# Varying a minibinder against a Bacteroidota endonuclease

The target was a putative endonuclease from Bacteroidota.

Target sequence: MYFAYILFSPERNKYYIGSCQDIEDRIRKHNTNHNGFTGKTGDWVLKWKEQHLDKASALKREKQIKNWKSRIMIEKLIRA

Starting binder sequence: VTEAELDALFVEANAALNALIEKAGLPNDPDPDAEYPGIVGFVYRKFREADRLAMKGGDKDTIAAILRFVIEEARSQ

Backbone model:
């Protein structure tokens, strides 16, 4: 079981798009392991997820959403 | 301009922009703050301007005009 997902960081005012098998573990890693670039502590909150039967499908959805390059389209997806 | 028409323009402009980036042989960077050289960069910044205006609840006719410009300019390259 795989997921495509969207996280939001209020401090950064940014979305992150990814895919994984274990969303809870992935969110923990995003919030604990990302001090190297900016020195900021992680405040990533899950905003959206979509279940996929296989990894390839989840990765394709992740790439599709990333290629939108549009915050309004991401926010419309989250509200849907 | 309706919300549905505006949504369609965003989809079409996104497709045209991604095709332009690919045709130019540039890497498709998922960071919305990515910078591209020359005309690709200019068209990309216009697309981002439309997205930013939409996020602020800006005038739909203005946003649509920018998106139509993005589509036309990207396809003319």

However believable they seem, all structures and binding effects described here were computed, not measured.

## The binder's loop and second helix

The first trial put threonine in place of the binder's Asn28 and tyrosine in place of Phe42, and was predicted to strengthen binding. In the loop, Asn28 had hydrogen-bonded to target Lys69; Thr28 kept that partner through a backbone hydrogen bond. Binder position 42, in the second helix, made no lasting target contact either way. The contacts did not clearly explain the gain, and both mutations were carried forward.

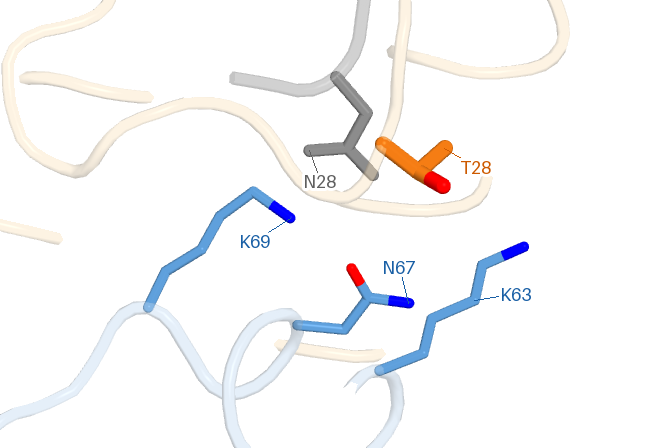
Threonine in place of binder Asn28, with the old side chain gray, the new one orange, and target Lys63, Asn67 and Lys69 blue. Here and below, any dashes link polar atoms that lie close in one sampled model; some don't hold up in repeat predictions, and the text doesn't count them.

Glycine in place of Asp29, with glutamate in place of Asp51, was strongly disfavored by the calculation relative to the best design so far. The binder's Asp29 had only grazed target Asn67, but Asp51, in the second helix, had hydrogen-bonded to target Ser70 and the backbone of Arg71 and Ile72. The variant had no reliable placement. Glutamate's extra methylene may have pushed the carboxylate out of position, while glycine may have loosened the loop.

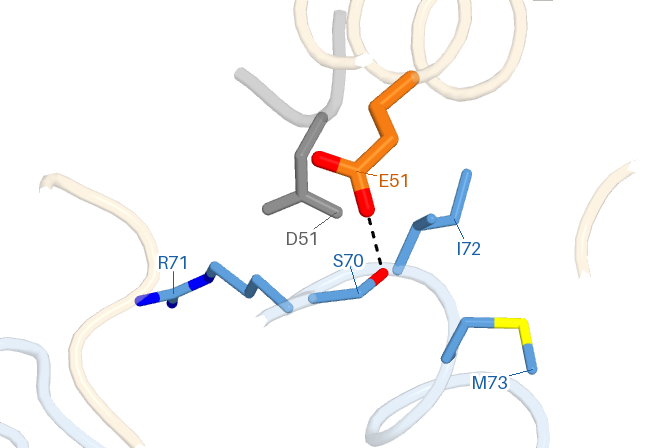
Glutamate in place of binder Asp51, with target Ser70, Arg71, Ile72 and Met73.

Aspartate in place of Thr28 and glutamate in place of Met55 made a design far inferior by the score. Binder Thr28 had bonded to target Lys69, and Met55, in the second helix, had rested against target Arg71, Ile72 and Glu75. No convincing complex emerged. A negative charge at binder position 55 could have been unwelcome beside the target's nonpolar Ile72 and acidic Glu75.

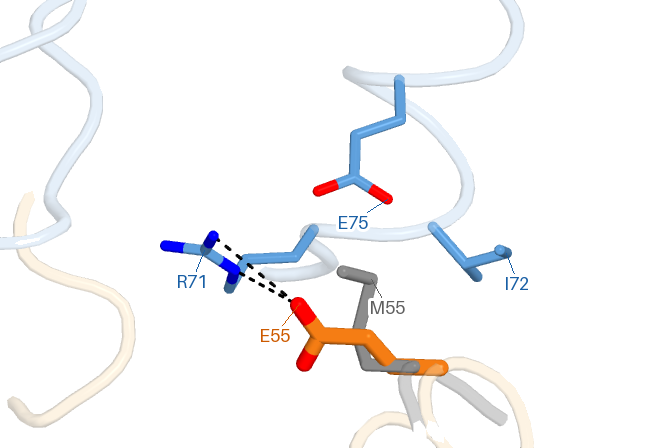
Glutamate in place of binder Met55, with target Arg71, Ile72 and Glu75.

Tryptophan in place of Thr28, together with serine in place of Asp29, was predicted to weaken binding greatly. Binder Trp28 lay against target Lys66 and Asn67 and hydrogen-bonded to the latter, while Ser29 took over the backbone bond to target Lys69. However, Asn18 in the binder's first helix lost its hydrogen bond to that lysine. The bulky ring may have made its contacts at the expense of the surrounding polar network.

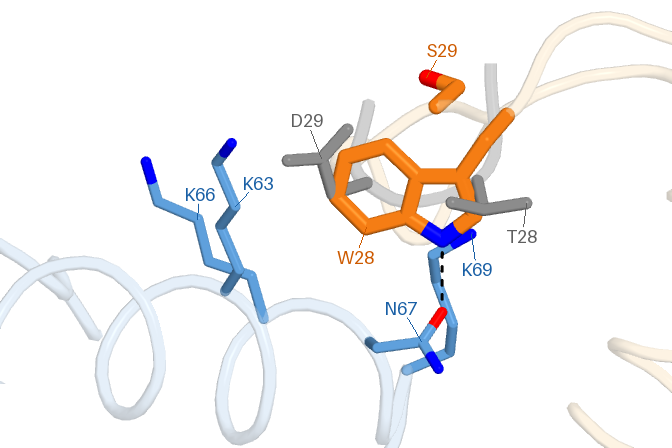
Tryptophan in place of binder Thr28 and serine in place of Asp29, with target Lys63, Lys66, Asn67 and Lys69.

Next came valine in place of Asp51 and tyrosine in place of Met55, which the calculation heavily disfavored. The binder settled differently: its Val51 touched target Ile72, and Tyr55 lay against target Lys76 and Arg79, away from methionine's former partners. Valine's side chain could not reproduce aspartate's hydrogen bonds, which plausibly let the binder shift.

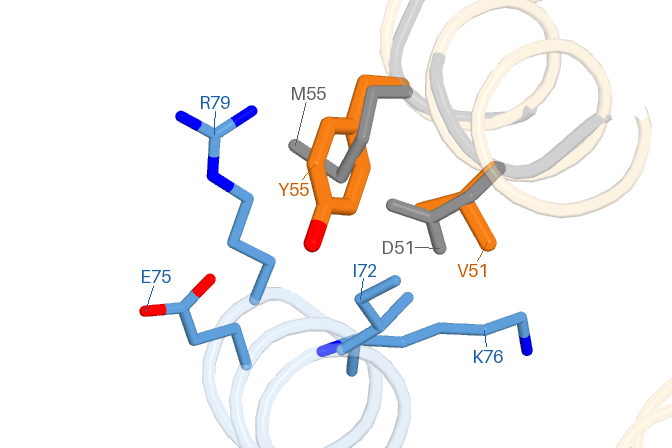
Tyrosine in place of binder Met55 and valine in place of Asp51, with the old binder laid onto the new pose beside target Ile72, Glu75, Lys76 and Arg79.

## The two helices facing the target

A trial with alanine in place of Asn18, glutamine in place of Arg48 and phenylalanine in place of Met55 was far inferior by the score. Binder Asn18 had hydrogen-bonded to the target's Asn67 backbone and to Lys69, and Arg48, in the second helix, had reached that lysine's backbone. Alanine lacked the polar group and glutamine the length of the residues they replaced. Without a dependable model of the complex, neither these losses nor the stiffer ring could be singled out.

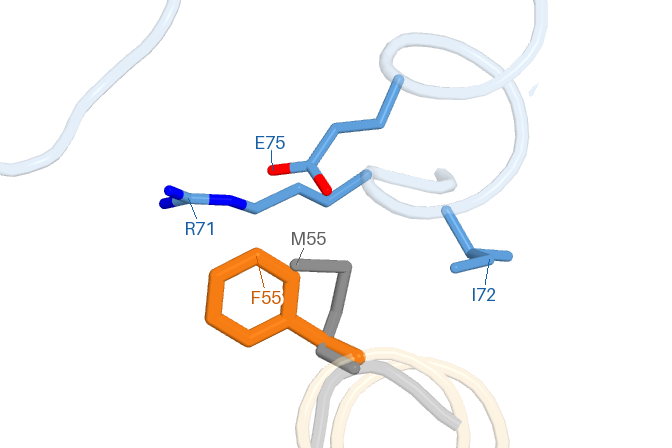
Phenylalanine in place of binder Met55, with the variant laid onto the earlier design's pose beside target Arg71, Ile72 and Glu75.

Aspartate in place of Glu3, arginine in place of Phe10 and leucine in place of Phe47 were together predicted to weaken binding sharply. In the binder's first helix, Glu3 had formed a salt bridge with target Lys76 and Phe10 had covered target Ile72; in the second, Phe47 had lain against target Lys69 and Ser70. The variant's position was uncertain. Putting a positive charge against a nonpolar side chain on an already basic surface was one likely cost.

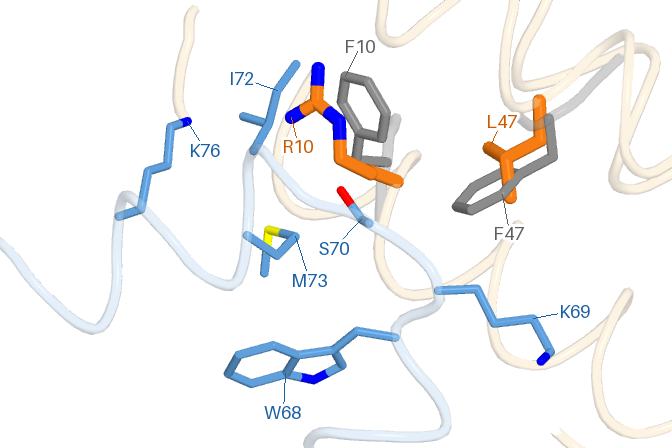
Arginine in place of binder Phe10 and leucine in place of Phe47, with target Trp68, Lys69, Ser70, Ile72, Met73 and Lys76.

Tyrosine in place of Met55, now with asparagine in place of Gln77, was favored by the calculation. Binder Tyr55 rested on target Arg71 and Ile72 but lacked methionine's contact with Glu75, while the binder's terminal residue 77 had no persistent target contact in either form. A flat ring against arginine may have helped, though neither mutation was tested alone. Both were kept, and the result suggested that Val51 had been the trouble in the earlier pairing with tyrosine.

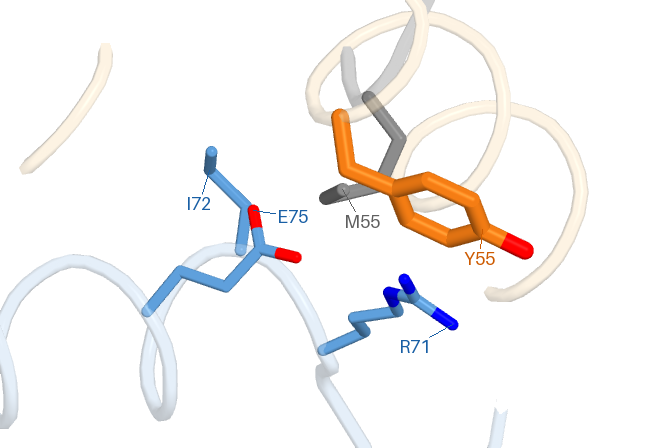
Tyrosine in place of binder Met55, with target Arg71, Ile72 and Glu75.

## The middle of the loop and its surroundings

Aspartate in place of Pro30, glutamine in place of Arg48 and methionine in place of Tyr55 proved far inferior by the score to the best design so far. Binder Asp30 merely brushed target Lys66, where proline had made no stable contact in that design. Met55 regained target Glu75 and Phe10 picked up target Met73, but Gln48 lost the bond to the target's Lys69 backbone, and Asp51 stopped pressing against target Arg71. Those losses may have outweighed the added packing.

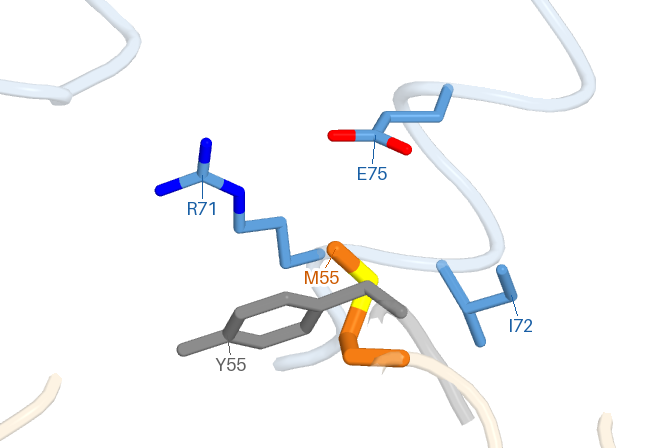
Methionine in place of binder Tyr55, with target Arg71, Ile72 and Glu75.

Glutamate in place of Pro32, glutamine in place of Asp33 and serine in place of Ala65 were predicted to strengthen binding. None of the new residues, in the loop or third helix, touched the target consistently, and binder Asp33's salt bridge with target Lys14 disappeared. Elsewhere, binder Thr28 gained a hydrogen bond to target Asn67, Asp29 gained a backbone bond to the same residue, and Phe10 reached target Met73. The benefit thus seemed indirect, perhaps from a reseated loop. All three mutations were carried forward.

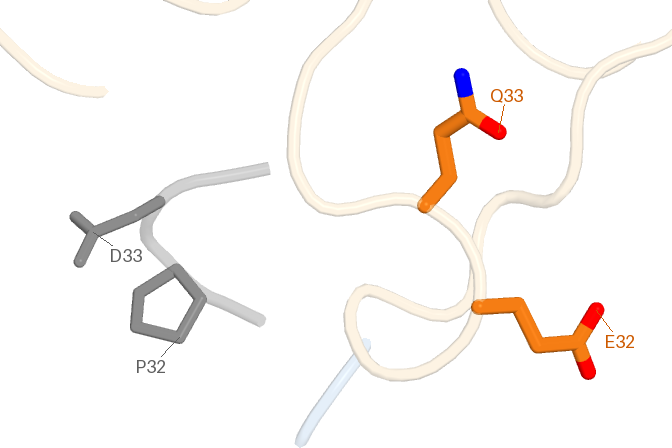
Glutamine in place of binder Asp33 and glutamate in place of Pro32, with the old binder laid onto the new pose and no target residue near enough to draw.

## The target surface from Asn67 to Lys76

Serine in place of Asp7, isoleucine in place of Asp51 and valine in place of Tyr55 were strongly disfavored by the calculation. Asp7, in the binder's first helix, had formed a salt bridge with target Lys76, and Tyr55 had leaned on target Arg71. No trustworthy arrangement was found, possibly because serine had no charge, isoleucine could not supply aspartate's hydrogen bonds, and valine had little reach.

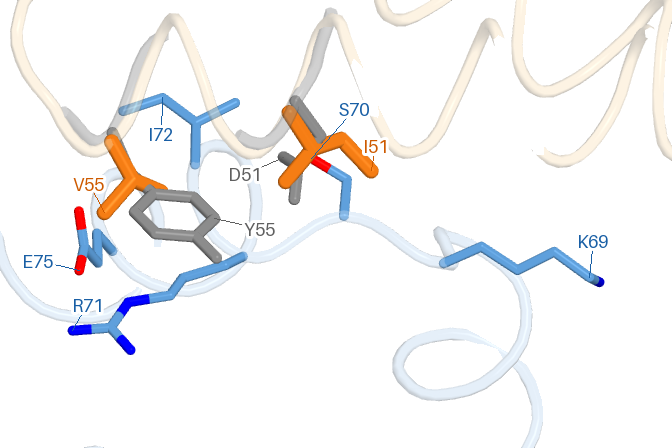
Isoleucine in place of binder Asp51 and valine in place of Tyr55, with the variant laid onto the earlier design's pose beside target Lys69, Ser70, Arg71, Ile72 and Glu75.

With tryptophan in place of Asn14, glutamine in place of Pro30 and aspartate in place of Arg48, binding was predicted to weaken severely. Asn14, in the binder's first helix, had hydrogen-bonded to the backbone of target Asn67 and Trp68. Binder Pro30 had touched target Lys66, and Arg48 had bonded to the target's Lys69 backbone. The variant could not be placed with confidence. Tryptophan was probably too large for so close an approach, and aspartate could not donate arginine's hydrogen bond.

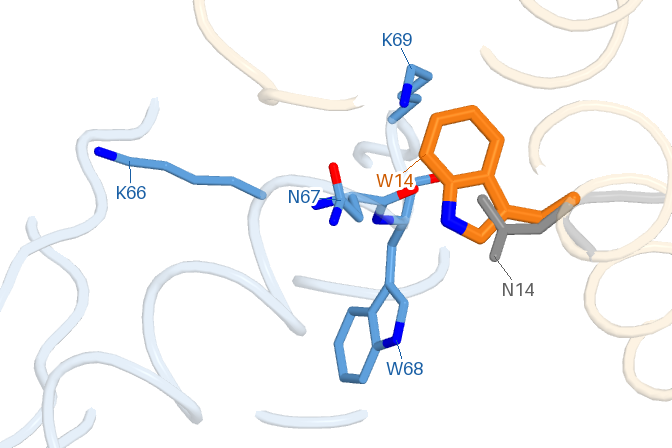
Tryptophan in place of binder Asn14, with the variant laid onto the earlier design's pose beside target Lys66, Asn67, Trp68 and Lys69.

Another trial combined lysine in place of Tyr36, glutamate in place of Asp51 and leucine in place of Ala54, and was far inferior by the score. Tyr36, in the binder's loop, had lain against target Lys69, and Ala54, in the second helix, against target Ile72. No well-defined complex resulted. The new lysine might have repelled the target's, while the two longer helix side chains might have crowded a snug fit.

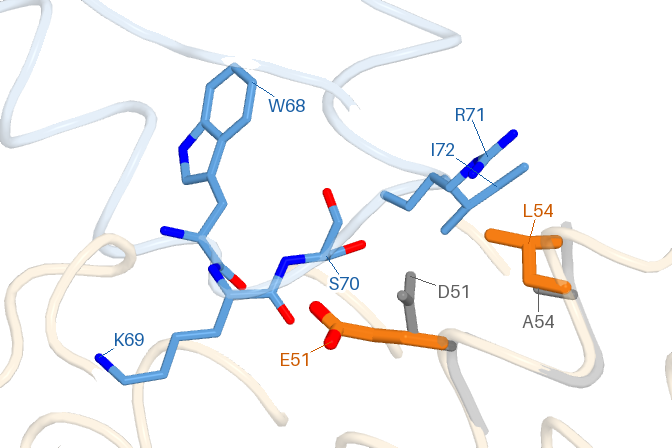
Glutamate in place of binder Asp51 and leucine in place of Ala54, with the variant laid onto the earlier design's pose beside target Trp68, Lys69, Ser70, Arg71 and Ile72.

Asparagine in place of Asp7 and histidine in place of Tyr36 were heavily disfavored by the calculation. The binding geometry was left unresolved. Asparagine lacked the charge for the salt bridge to target Lys76, and histidine offered target Lys69 a smaller, more polar ring. Either loss could have mattered, despite the similar shapes.

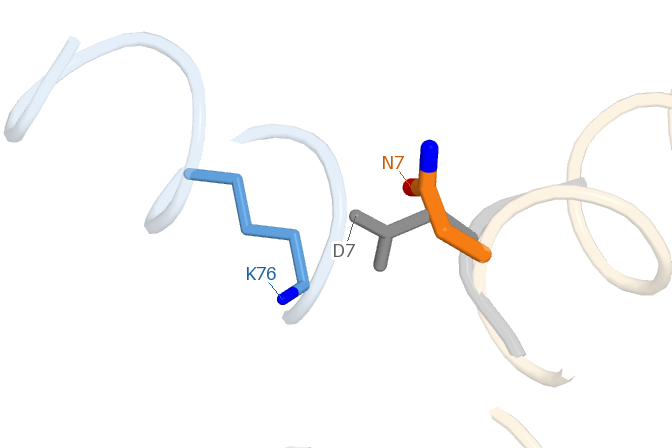
Asparagine in place of binder Asp7, with the variant laid onto the earlier design's pose beside target Lys76.

Arginine in place of Glu3, paired with asparagine in place of Asp51, was predicted to weaken binding greatly. The first reversed the charge that had paired with target Lys76. The second kept aspartate's size but swapped a hydrogen-bond acceptor for a donor, probably a poor match for the backbone NH groups of target Arg71 and Ile72. There was no reliable structure to confirm either explanation.

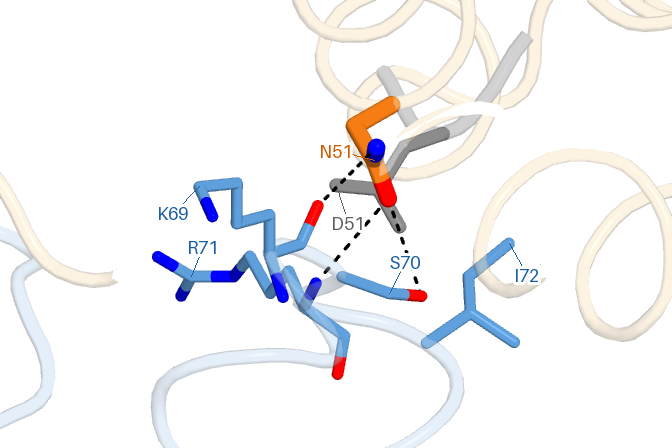
Asparagine in place of binder Asp51, with target Lys69, Ser70, Arg71 and Ile72.

Histidine in place of Phe10 and phenylalanine in place of Asp51 gave a design that the calculation strongly disfavored. The binder moved: its residue 10 left target Ile72 and Met73 for Lys76, and Phe51 lay against target Ile72, Glu75 and Lys76. The ring's new packing apparently could not compensate for the hydrogen bonds and nonpolar contacts given up.

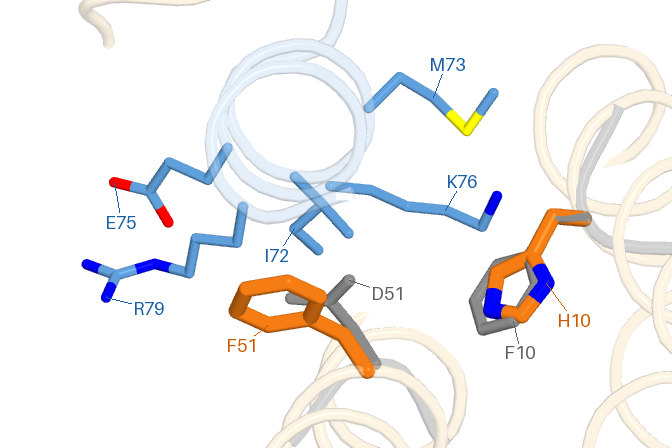
Phenylalanine in place of binder Asp51 and histidine in place of Phe10, with the old binder laid onto the new pose beside target Ile72, Met73, Glu75, Lys76 and Arg79.

Asparagine in place of Thr28 and methionine in place of Tyr55, both returns to starting residues, were inferior by the score. Binder Asn28 still bonded to target Asn67 and Lys69, and Met55 touched target Ile72 and Glu75 as well as Arg71. In the binder's loop, Pro30 gained contact with target Lys63 and Asn67, but Asp29 lost its backbone bond to target Asn67 and Asp31 its packing against target Lys66. The drop was smaller than when Met55 came with Asp30 and Gln48, hinting that one or both of those had added to that earlier loss.

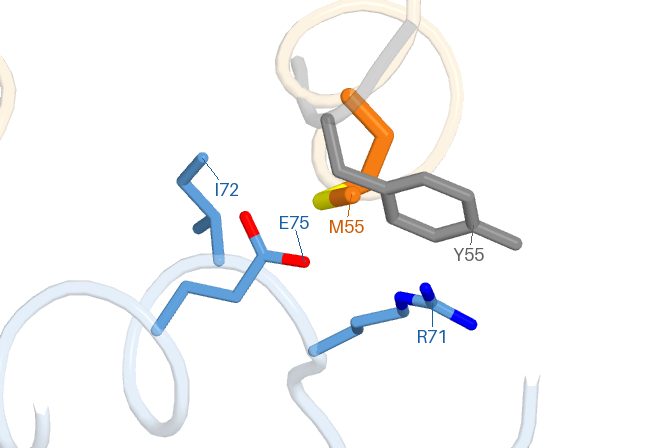
Methionine in place of binder Tyr55, alongside target Arg71, Ile72 and Glu75.

## The whole interface

The best design overall came from the tenth trial and carried Thr28, Glu32, Gln33, Tyr42, Tyr55, Ser65 and Asn77. It was far superior to the start by the score, and its interface was modelled with confidence.

Final binder sequence: VTEAELDALFVEANAALNALIEKAGLPTDPDEQAEYPGIVGYVYRKFREADRLAYKGGDKDTIASILRFVIEEARSN

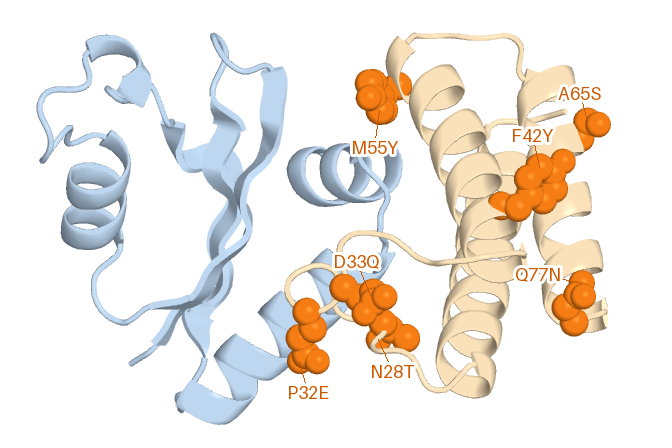
The whole final complex, with the target pale blue, the binder pale orange and the side chains that differ from the start as orange spheres.

The predictions favored a binder that met the target's exposed backbone from Asn67 to Ile72 with well-fitted polar side chains: the binder's Asn14, Asn18, Arg48 and especially Asp51. Every design that made position 51 longer, neutral or nonpolar fared much worse, although each also carried other mutations.

Around these, the favored binder set aromatic rings against the target: Phe10 on target Ile72 and Met73, Tyr36, Tyr44 and Phe47 on target Lys69, and Tyr55 on target Arg71. It kept a small Ala54 against target Ile72 and matched lysines with acids: Glu3 and Asp7 for target Lys76, Asp29 for target Lys63, and Asp31 for target Lys66. Its compact, polar Thr28 bonded to target Asn67 and Lys69.

The calculation argued against combinations that removed the backbone hydrogen bonds, neutralized or reversed the acids facing target Lys76, placed new charges against target Ile72, or added bulk at binder positions 14, 28 or 54. It favored designs that kept the polar core intact while adjusting the loop and the rim of the interface.